Mutating a minibinder against a pyrin domain-containing protein

The target, a pyrin domain-containing protein from Sander lucioperca: MEIPRKVVLGILDDLGADDFEEFKWHLQGVLNDFPAIPKSKLENENRVKTVNTMFQTYGKDTTKVTKIVLENMYQNELAQKLSETMNE

The starting binder, 92 residues long: NNNKKVKAKDVREFEYLFLDILSEMDYIVDKNGGQPKLKKVQKKRGKQLDKAFDDFEKEIKKKPRLSVVVKYMKKLLKIRKKFLKDAEKVLN

Co-folded model of the target and the binder:
Amino acid sequence: MEIPRKVVLGILDDLGADDFEEFKWHLQGVLNDFPAIPKSKLENENRVKTVNTMFQTYGKDTTKVTKIVLENMYQNELAQKLSETMNE
Amino acid sequence: NNNKKVKAKDVREFEYLFLDILSEMDYIVDKNGGQPKLKKVQKKRGKQLDKAFDDFEKEIKKKPRLSVVVKYMKKLLKIRKKFLKDAEKVLN
């Protein structure tokens, strides 16, 4: 049970401030079959709190959702970094 | 010592402790089949951890000293201890 919360945090830390806000914006929409997170749970939350909110919503699927959002943002290098970290 | 100015790594260690405790609670709940009483305890203690994090963020901006980090790491650990005690009672 290694904890992907820290892995996802590392990914969010590599986003600049504007990109992090865009990442949160994508979480407010439906992502494939994954539910949206209400704006009230994301607005004004920093990266650490956002990671926890994602795990509370998506559970074991959190890394999959993270990759989908990164791909939708054309952050393909970070999406690949996440995939490589999870395979190790 | 505690009177030193805080460094970025000190804040990161606090953040890691916060996330580690949350993950420990997930593990304990999952290991016990997601029992509803454990999920309720997890939710209660999770809210307490969130408040402690918010209070830390406010205080560290006003007083960027290592002592603030130590104070709130201790608070996180107290909440962890309460969770473990509650979980033990549910499982017994």
């Amino acid at each position: 049970m290694e904890i992907p919360r820290k892995v996802v945090l590392g990914i969010l830390d590599d986003l600049g401030a504007d990109d992090f806000e865009e990442f949160k914006w994508h979480l407010q929409g439906v992502l494939n079959d994954f539910p949206a997170i209400p704006k009230s749970k994301l607005e004004n939350e920093n990266r650490v709190k956002t990671v926890n909110t994602m795990f509370q919503t998506y559970g074991k699927d959190t890394t999959k959702v993270t990759k989908i959002v990164l791909e939708n943002m054309y952050q393909n290098e970070l999406a690949q970094k996440l995939s490589e970290t999870m395979n190790e | 010592n505690n009177n030193k100015k805080v460094k970025a790594k000190d804040v990161r260690e606090f953040e890691y402790l916060f996330l580690d405790i949350l993950s420990e609670m997930d593990y304990i709940v999952d290991k016990n089949g997601g029992q509803p009483k454990l999920k309720k305890v997890q939710k209660k203690r999770g809210k307490q951890l969130d408040k402690a994090f918010d209070d830390f963020e406010k205080e560290i901006k006003k007083k960027p000293r290592l002592s603030v980090v130590v104070k709130y790491m201790k608070k996180l650990l107290k909440i962890r201890k309460k969770f473990l005690k509650d979980a033990e009672k549910v499982l017994n």

The site is mostly helical. On the target, Leu9 and Val48 offer hydrophobic surface, Arg5, Lys6 and Lys49 carry positive charge, and Asp13 carries negative charge. Pro4, Asn46, Asn52 and Gln56 complete the patch, which the binder meets with two helices.

Every structure and every effect on binding here is a computed prediction, not a measurement. Each step mutates the parent sequence, meaning the most favorable binder up to that point, and is compared with it.

1. Does Asp54Trp compromise binding? Probably, according to the prediction, so the parent sequence stays. Asp54, on the binder's second helix, forms a salt bridge with target Lys49, whereas the uncharged tryptophan only grazes that lysine. Binder Glu57 picks up a salt bridge to Lys49, but apparently this does not make up for the loss.

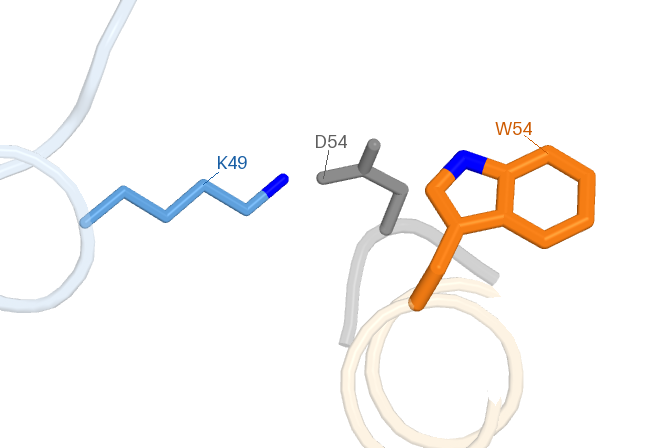
Asp54Trp beside target Lys49, with the old side chain in gray, the new one in orange and target residues in blue. In every panel, a dashed line is a polar contact in that particular model; the text goes by what most predictions agree on, which may be fewer bonds.

2. After Phe53Arg, does the binder attach better than before? No, it is predicted to attach far less well, and the mutation is dropped. Phe53, on the second helix, lies against target Val48 and Lys49. With arginine there is no reliable placement of the binder, so new contacts cannot be read. Plausibly, a positive charge suits neither the hydrophobic valine nor the positive lysine.

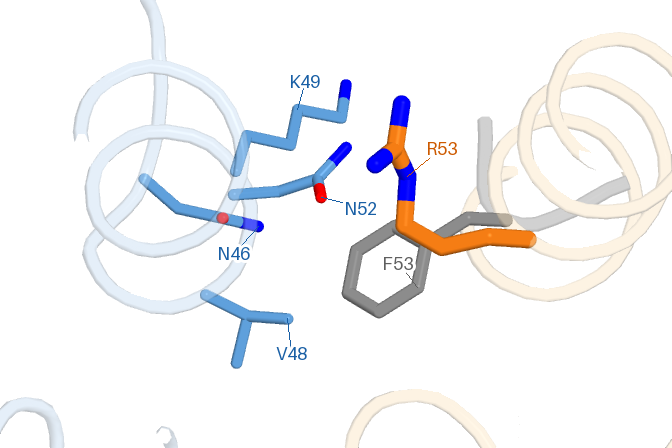
Phe53Arg with target Asn46, Val48, Lys49 and Asn52.

3. Are Phe18Trp and Lys37Glu together likely to hurt the interaction? No, they are predicted to help, and both enter the parent sequence. On the first helix, Phe18 touches target Val48, while the larger tryptophan also reaches Lys49 and Asn52. Position 37, on the second helix, has no lasting target contact with either side chain. Wider coverage by the ring is a tempting explanation, but neither mutation is tested alone.

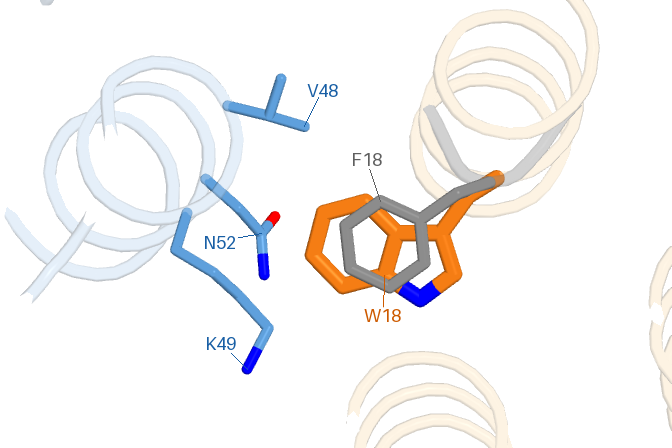
Phe18Trp with target Val48, Lys49 and Asn52.

4. Consider Tyr16Glu with Leu19Glu. Does the pair raise, lower or preserve binding? It lowers predicted binding and is set aside. On the first helix, position 16 gives up target Lys6 and Leu9, while position 19 keeps Arg5 but loses Val48. Binder Arg12, Ser23 and Glu57 lose polar links, although Asp30 gains one to target Lys60 and Asp50 bonds to target Asn52 and Gln56. Charging this hydrophobic stretch seems to shift the interface, though the two effects cannot be separated.

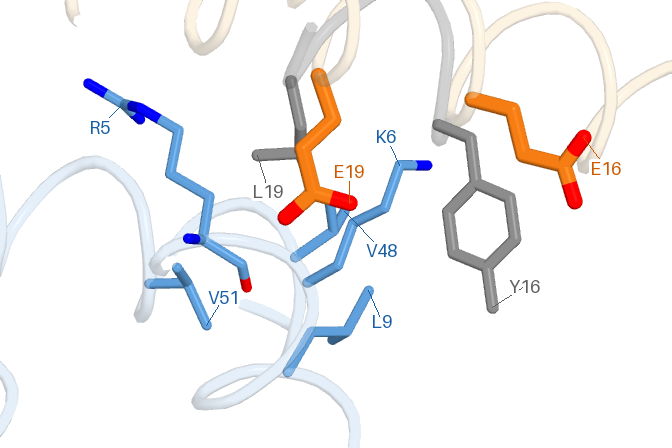
Leu19Glu and Tyr16Glu with target Arg5, Lys6, Leu9, Val48 and Val51.

5. What does Leu22Phe do to binding? It improves it in the prediction and joins the parent sequence. Leu22, on the first helix, touches target Arg5 and Asn52, but phenylalanine touches only Asn52. The contacts alone do not explain the gain. Perhaps a broad, flat ring covers the asparagine better.

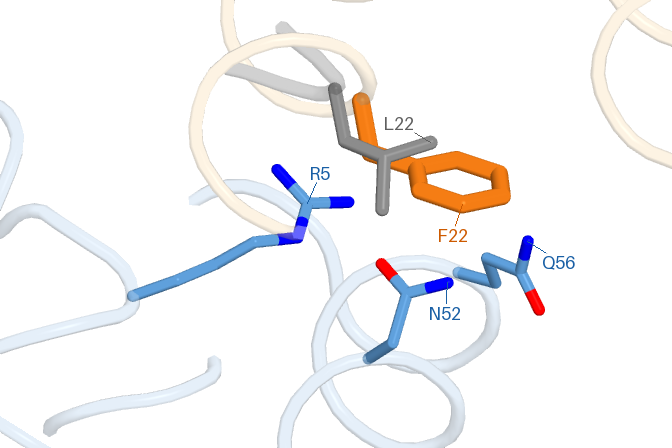
Leu22Phe with target Arg5, Asn52 and Gln56.

6. Is Glu15Met a good or a bad idea for binding? Predicted affinity drops, so glutamate stays. Both side chains rest against target Val48 from the first helix, and methionine might seem the more natural partner. However, binder Arg12 loses its salt bridge to target Asp13. Glu15, about a helical turn away, may help hold that arginine in position.

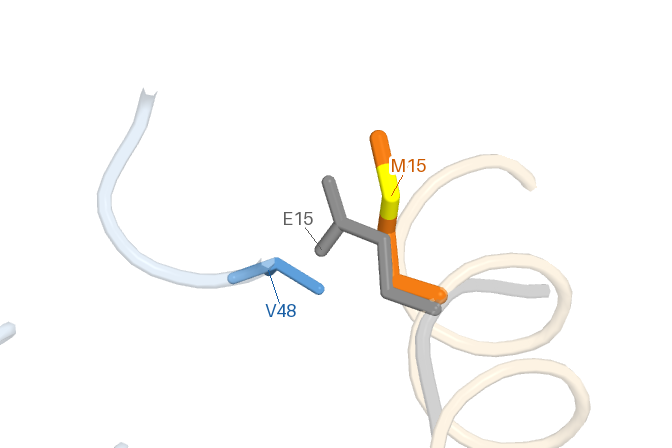
Glu15Met beside target Val48.

7. Do Glu15Asp and Phe22Ala compromise binding? Yes, severely in the prediction, and neither is kept. Asp15 still touches target Val48, but Ala22 hardly reaches target Asn52. Binder Leu19 trades target Arg5 for Val51, Phe53 gains target Asn46, and Asp20 loses its salt bridge to target Lys6. Removing the ring may let the binder slip, though the shorter acid could also contribute.

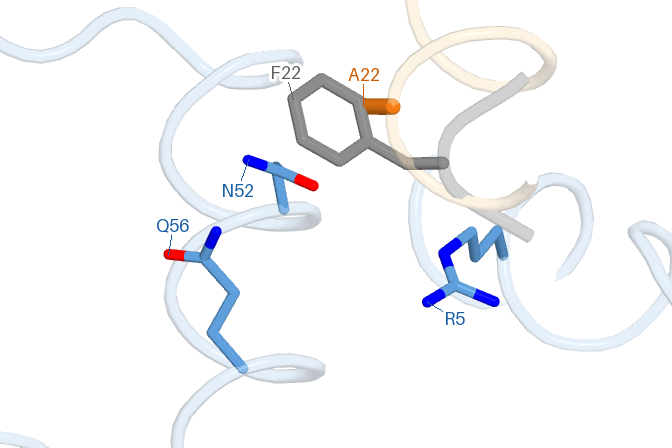
Phe22Ala with target Arg5, Asn52 and Gln56.

8. Does the binder attach better after Asn1Ser? No, it is predicted to attach about as before, so the parent sequence stands. This residue sits in the loop at the start of the chain, where neither small polar side chain engages the target.

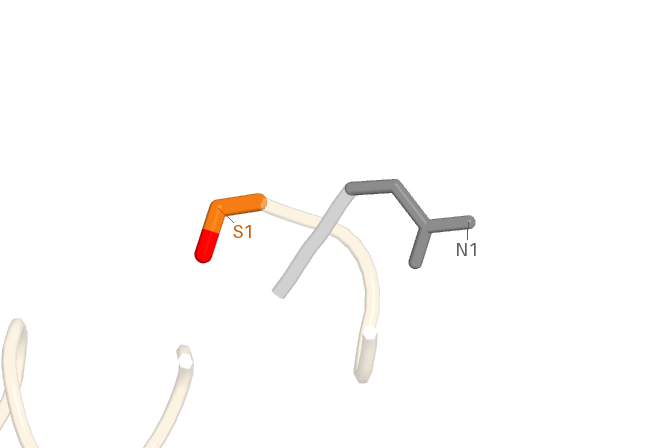
Asn1Ser, with the old binder laid onto the new pose and no target residue near enough to draw.

9. Is Ala8Lys likely to hurt the interaction? No, the predicted interaction stays about the same, and alanine is retained. Position 8 is on the first helix, but neither residue makes a persistent target contact. The added charge presumably has no partner within reach.

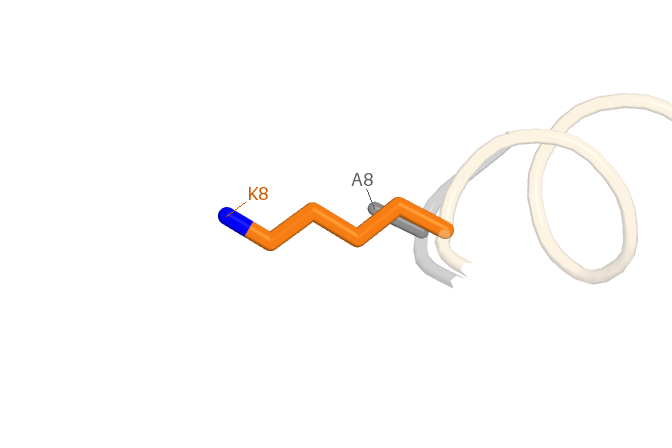
Ala8Lys, with no target residue near enough to draw.

10. Consider Arg12Leu. Does it raise, lower or preserve binding? It lowers predicted binding sharply and is discarded. Arg12 reaches from the first helix to form a salt bridge with target Asp13. Leucine, shorter and neutral, finds no stable contact in exchange, which suggests that this charge pair is an important anchor.

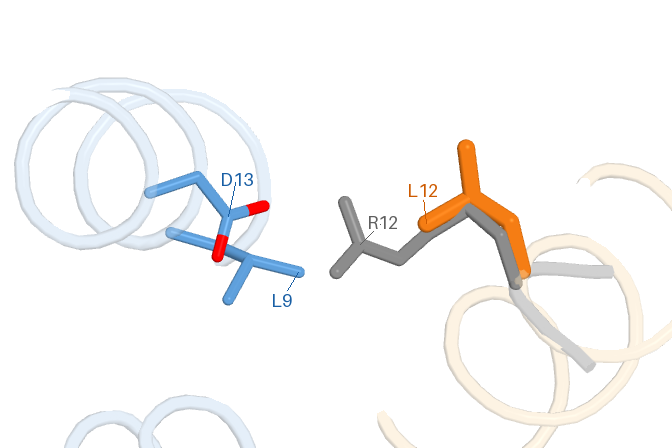
Arg12Leu with target Leu9 and Asp13.

11. What does Glu57Gln do to binding? It has little predicted effect and is not adopted. Glu57, on the second helix, hydrogen-bonds to target Asn46, while the similarly sized but neutral glutamine only brushes it. That bond appears to contribute little, perhaps because water can satisfy these polar groups about as well.

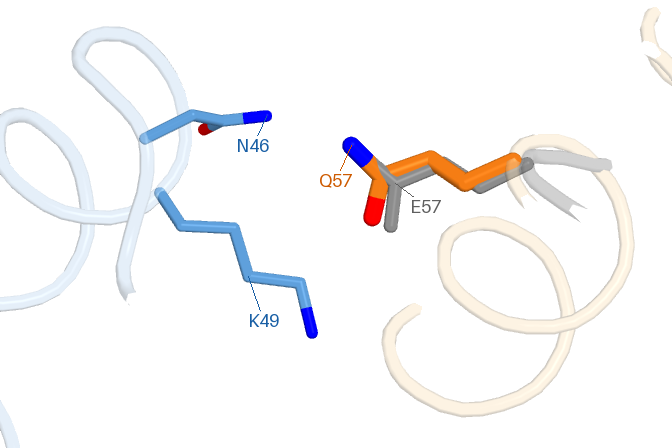
Glu57Gln with target Asn46 and Lys49.

12. Is Asn92Gln a good or a bad idea? Neither, really: predicted binding holds steady, and the parent sequence is unchanged. The mutation lengthens an amide side chain in the binder's terminal loop, which has no regular contact with the target at this position before or after.

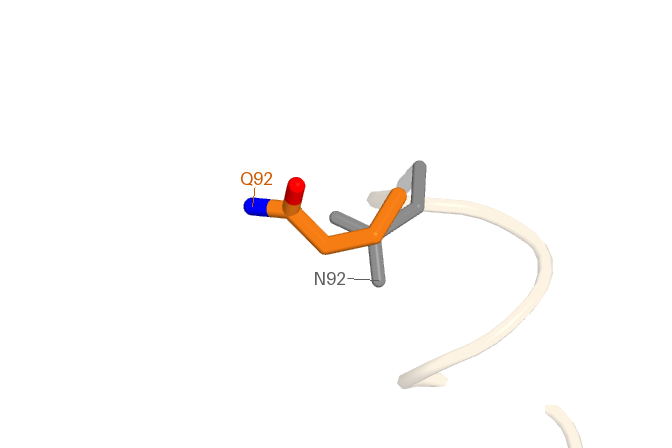
Asn92Gln, with no target residue near enough to draw.

13. Does Tyr16Asp compromise binding? No, predicted binding is intact, though with no gain the tyrosine stays. Tyr16 lies against target Lys6 and Leu9, and aspartate keeps only Lys6, where its negative charge may offset the lost surface. Tolerance of an acid here hints that Leu19Glu was the costlier mutation in step 4, although aspartate and glutamate need not behave alike.

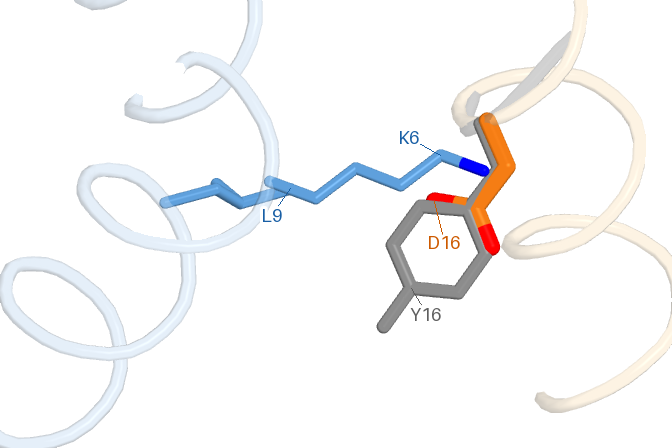
Tyr16Asp with target Lys6 and Leu9.

14. After Phe22Val, does the binder attach better? No, it is predicted to attach less well, so phenylalanine remains. Valine still touches target Asn52, while binder Ser23 and Phe53 gain contact with target Arg5 and Asn46, respectively. Having more contacts does not guarantee a better fit. Valine probably covers less surface than the ring, and its branched shape is less suited to a helix.

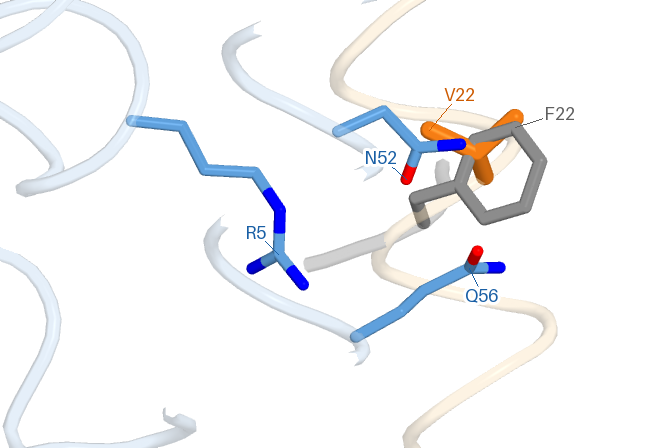
Phe22Val with target Arg5, Asn52 and Gln56.

15. Is Phe22Trp likely to hurt the interaction? No, it is expected to stay much the same, and the parent sequence keeps Phe22. Tryptophan holds on to target Asn52 and also reaches Arg5. Taken with the leucine and valine results, this suggests that position 22 favors an aromatic ring but gains nothing from a larger one.

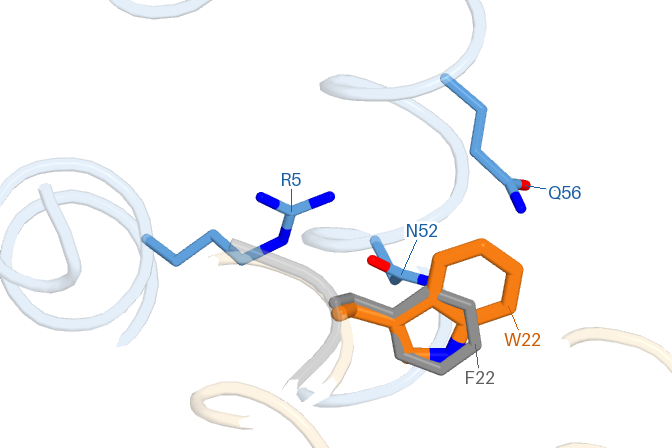
Phe22Trp with target Arg5, Asn52 and Gln56.

16. Consider Leu19Asn. Does it raise, lower or preserve binding? It lowers predicted binding greatly, and leucine stays. Leu19 nestles among target Arg5, Val48 and Asn52, whereas asparagine retains only Val48. Binder Tyr16 also leaves target Lys6, and the hydrogen bonds from binder Ser23 and Glu57 disappear. A hydrophobic side chain at this central position seems to seat the surrounding interface.

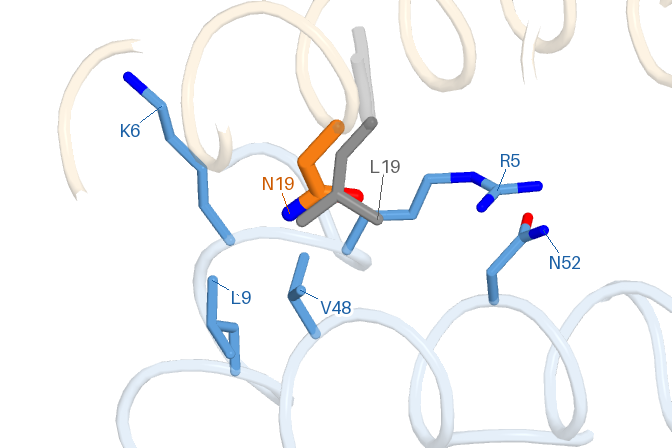
Leu19Asn with target Arg5, Lys6, Leu9, Val48 and Asn52.

17. What do Arg12Glu and Tyr16Ile do to binding? Together they impair it heavily in the prediction, and both are dropped. Glu12 loses the salt bridge to target Asp13 and would be expected to repel it. Ile16 keeps target Lys6 but loses Leu9, and binder Trp18 leaves target Lys49. Step 10 makes the loss of arginine the likelier cause, but the isoleucine is never tested alone.

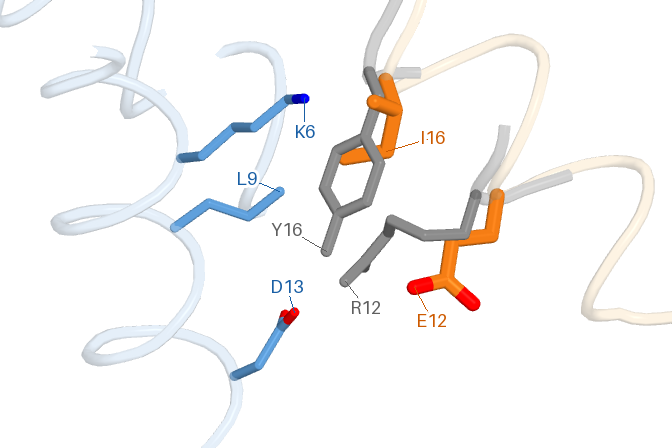
Tyr16Ile and Arg12Glu with target Lys6, Leu9 and Asp13.

18. Is Ser23Asp a good or a bad idea? Predicted affinity rises, and the mutation enters the parent sequence. Ser23, on the first helix, hydrogen-bonds to target Arg5. Aspartate forms a salt bridge with that arginine, hydrogen-bonds to its backbone, and fits against both it and target Pro4. Binder Leu19 also gains target Leu9. These gains apparently outweigh binder Trp18 losing target Lys49 and binder Asp20 losing its salt bridge to target Lys6.

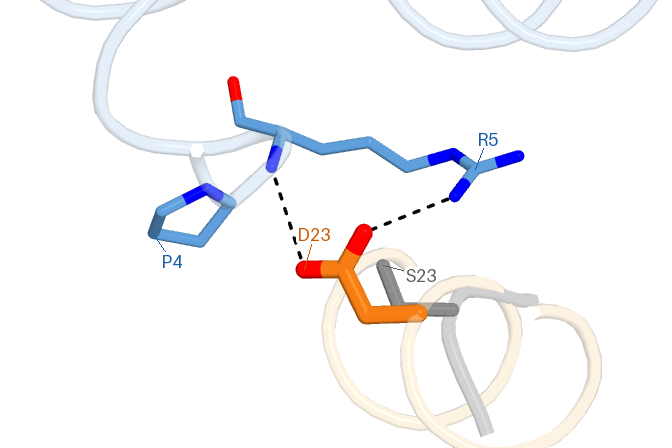
Ser23Asp with target Pro4 and Arg5.

The best design overall carries Phe18Trp, Leu22Phe, Ser23Asp and Lys37Glu. It is predicted to bind far better than the starting binder, and its interface is modelled with confidence.

Its sequence is: NNNKKVKAKDVREFEYLWLDIFDEMDYIVDKNGGQPELKKVQKKRGKQLDKAFDDFEKEIKKKPRLSVVVKYMKKLLKIRKKFLKDAEKVLN

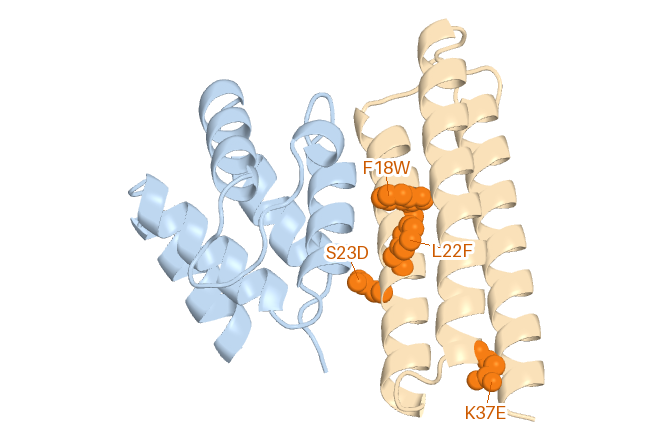
The whole final complex, with the target in pale blue, the binder in pale orange and side chains that differ from the start as orange spheres.

So what does this target want from a binder? The predictions favor a hydrophobic center around target Val48, built from binder Leu19 and Phe53. Beside it, they favor an aromatic ring at binder position 22, either phenylalanine or tryptophan, against target Asn52. Trp18 adds to this surface, although its benefit is seen only together with Lys37Glu.

Around that center, the predictions favor complementary charges: binder Arg12 for target Asp13, binder Asp23 for target Arg5 and, less certainly, binder Asp54 for target Lys49. Binder Asp26 also pairs with Arg5 but is never varied, and Glu15 fares better than methionine. Binder positions 1, 8, 16, 57 and 92 each accept a substitution with little predicted change.

The changes to avoid, on these predictions, are a polar side chain at binder position 19, a positive charge at 53, a small side chain at 22, and the loss of the arginine at 12.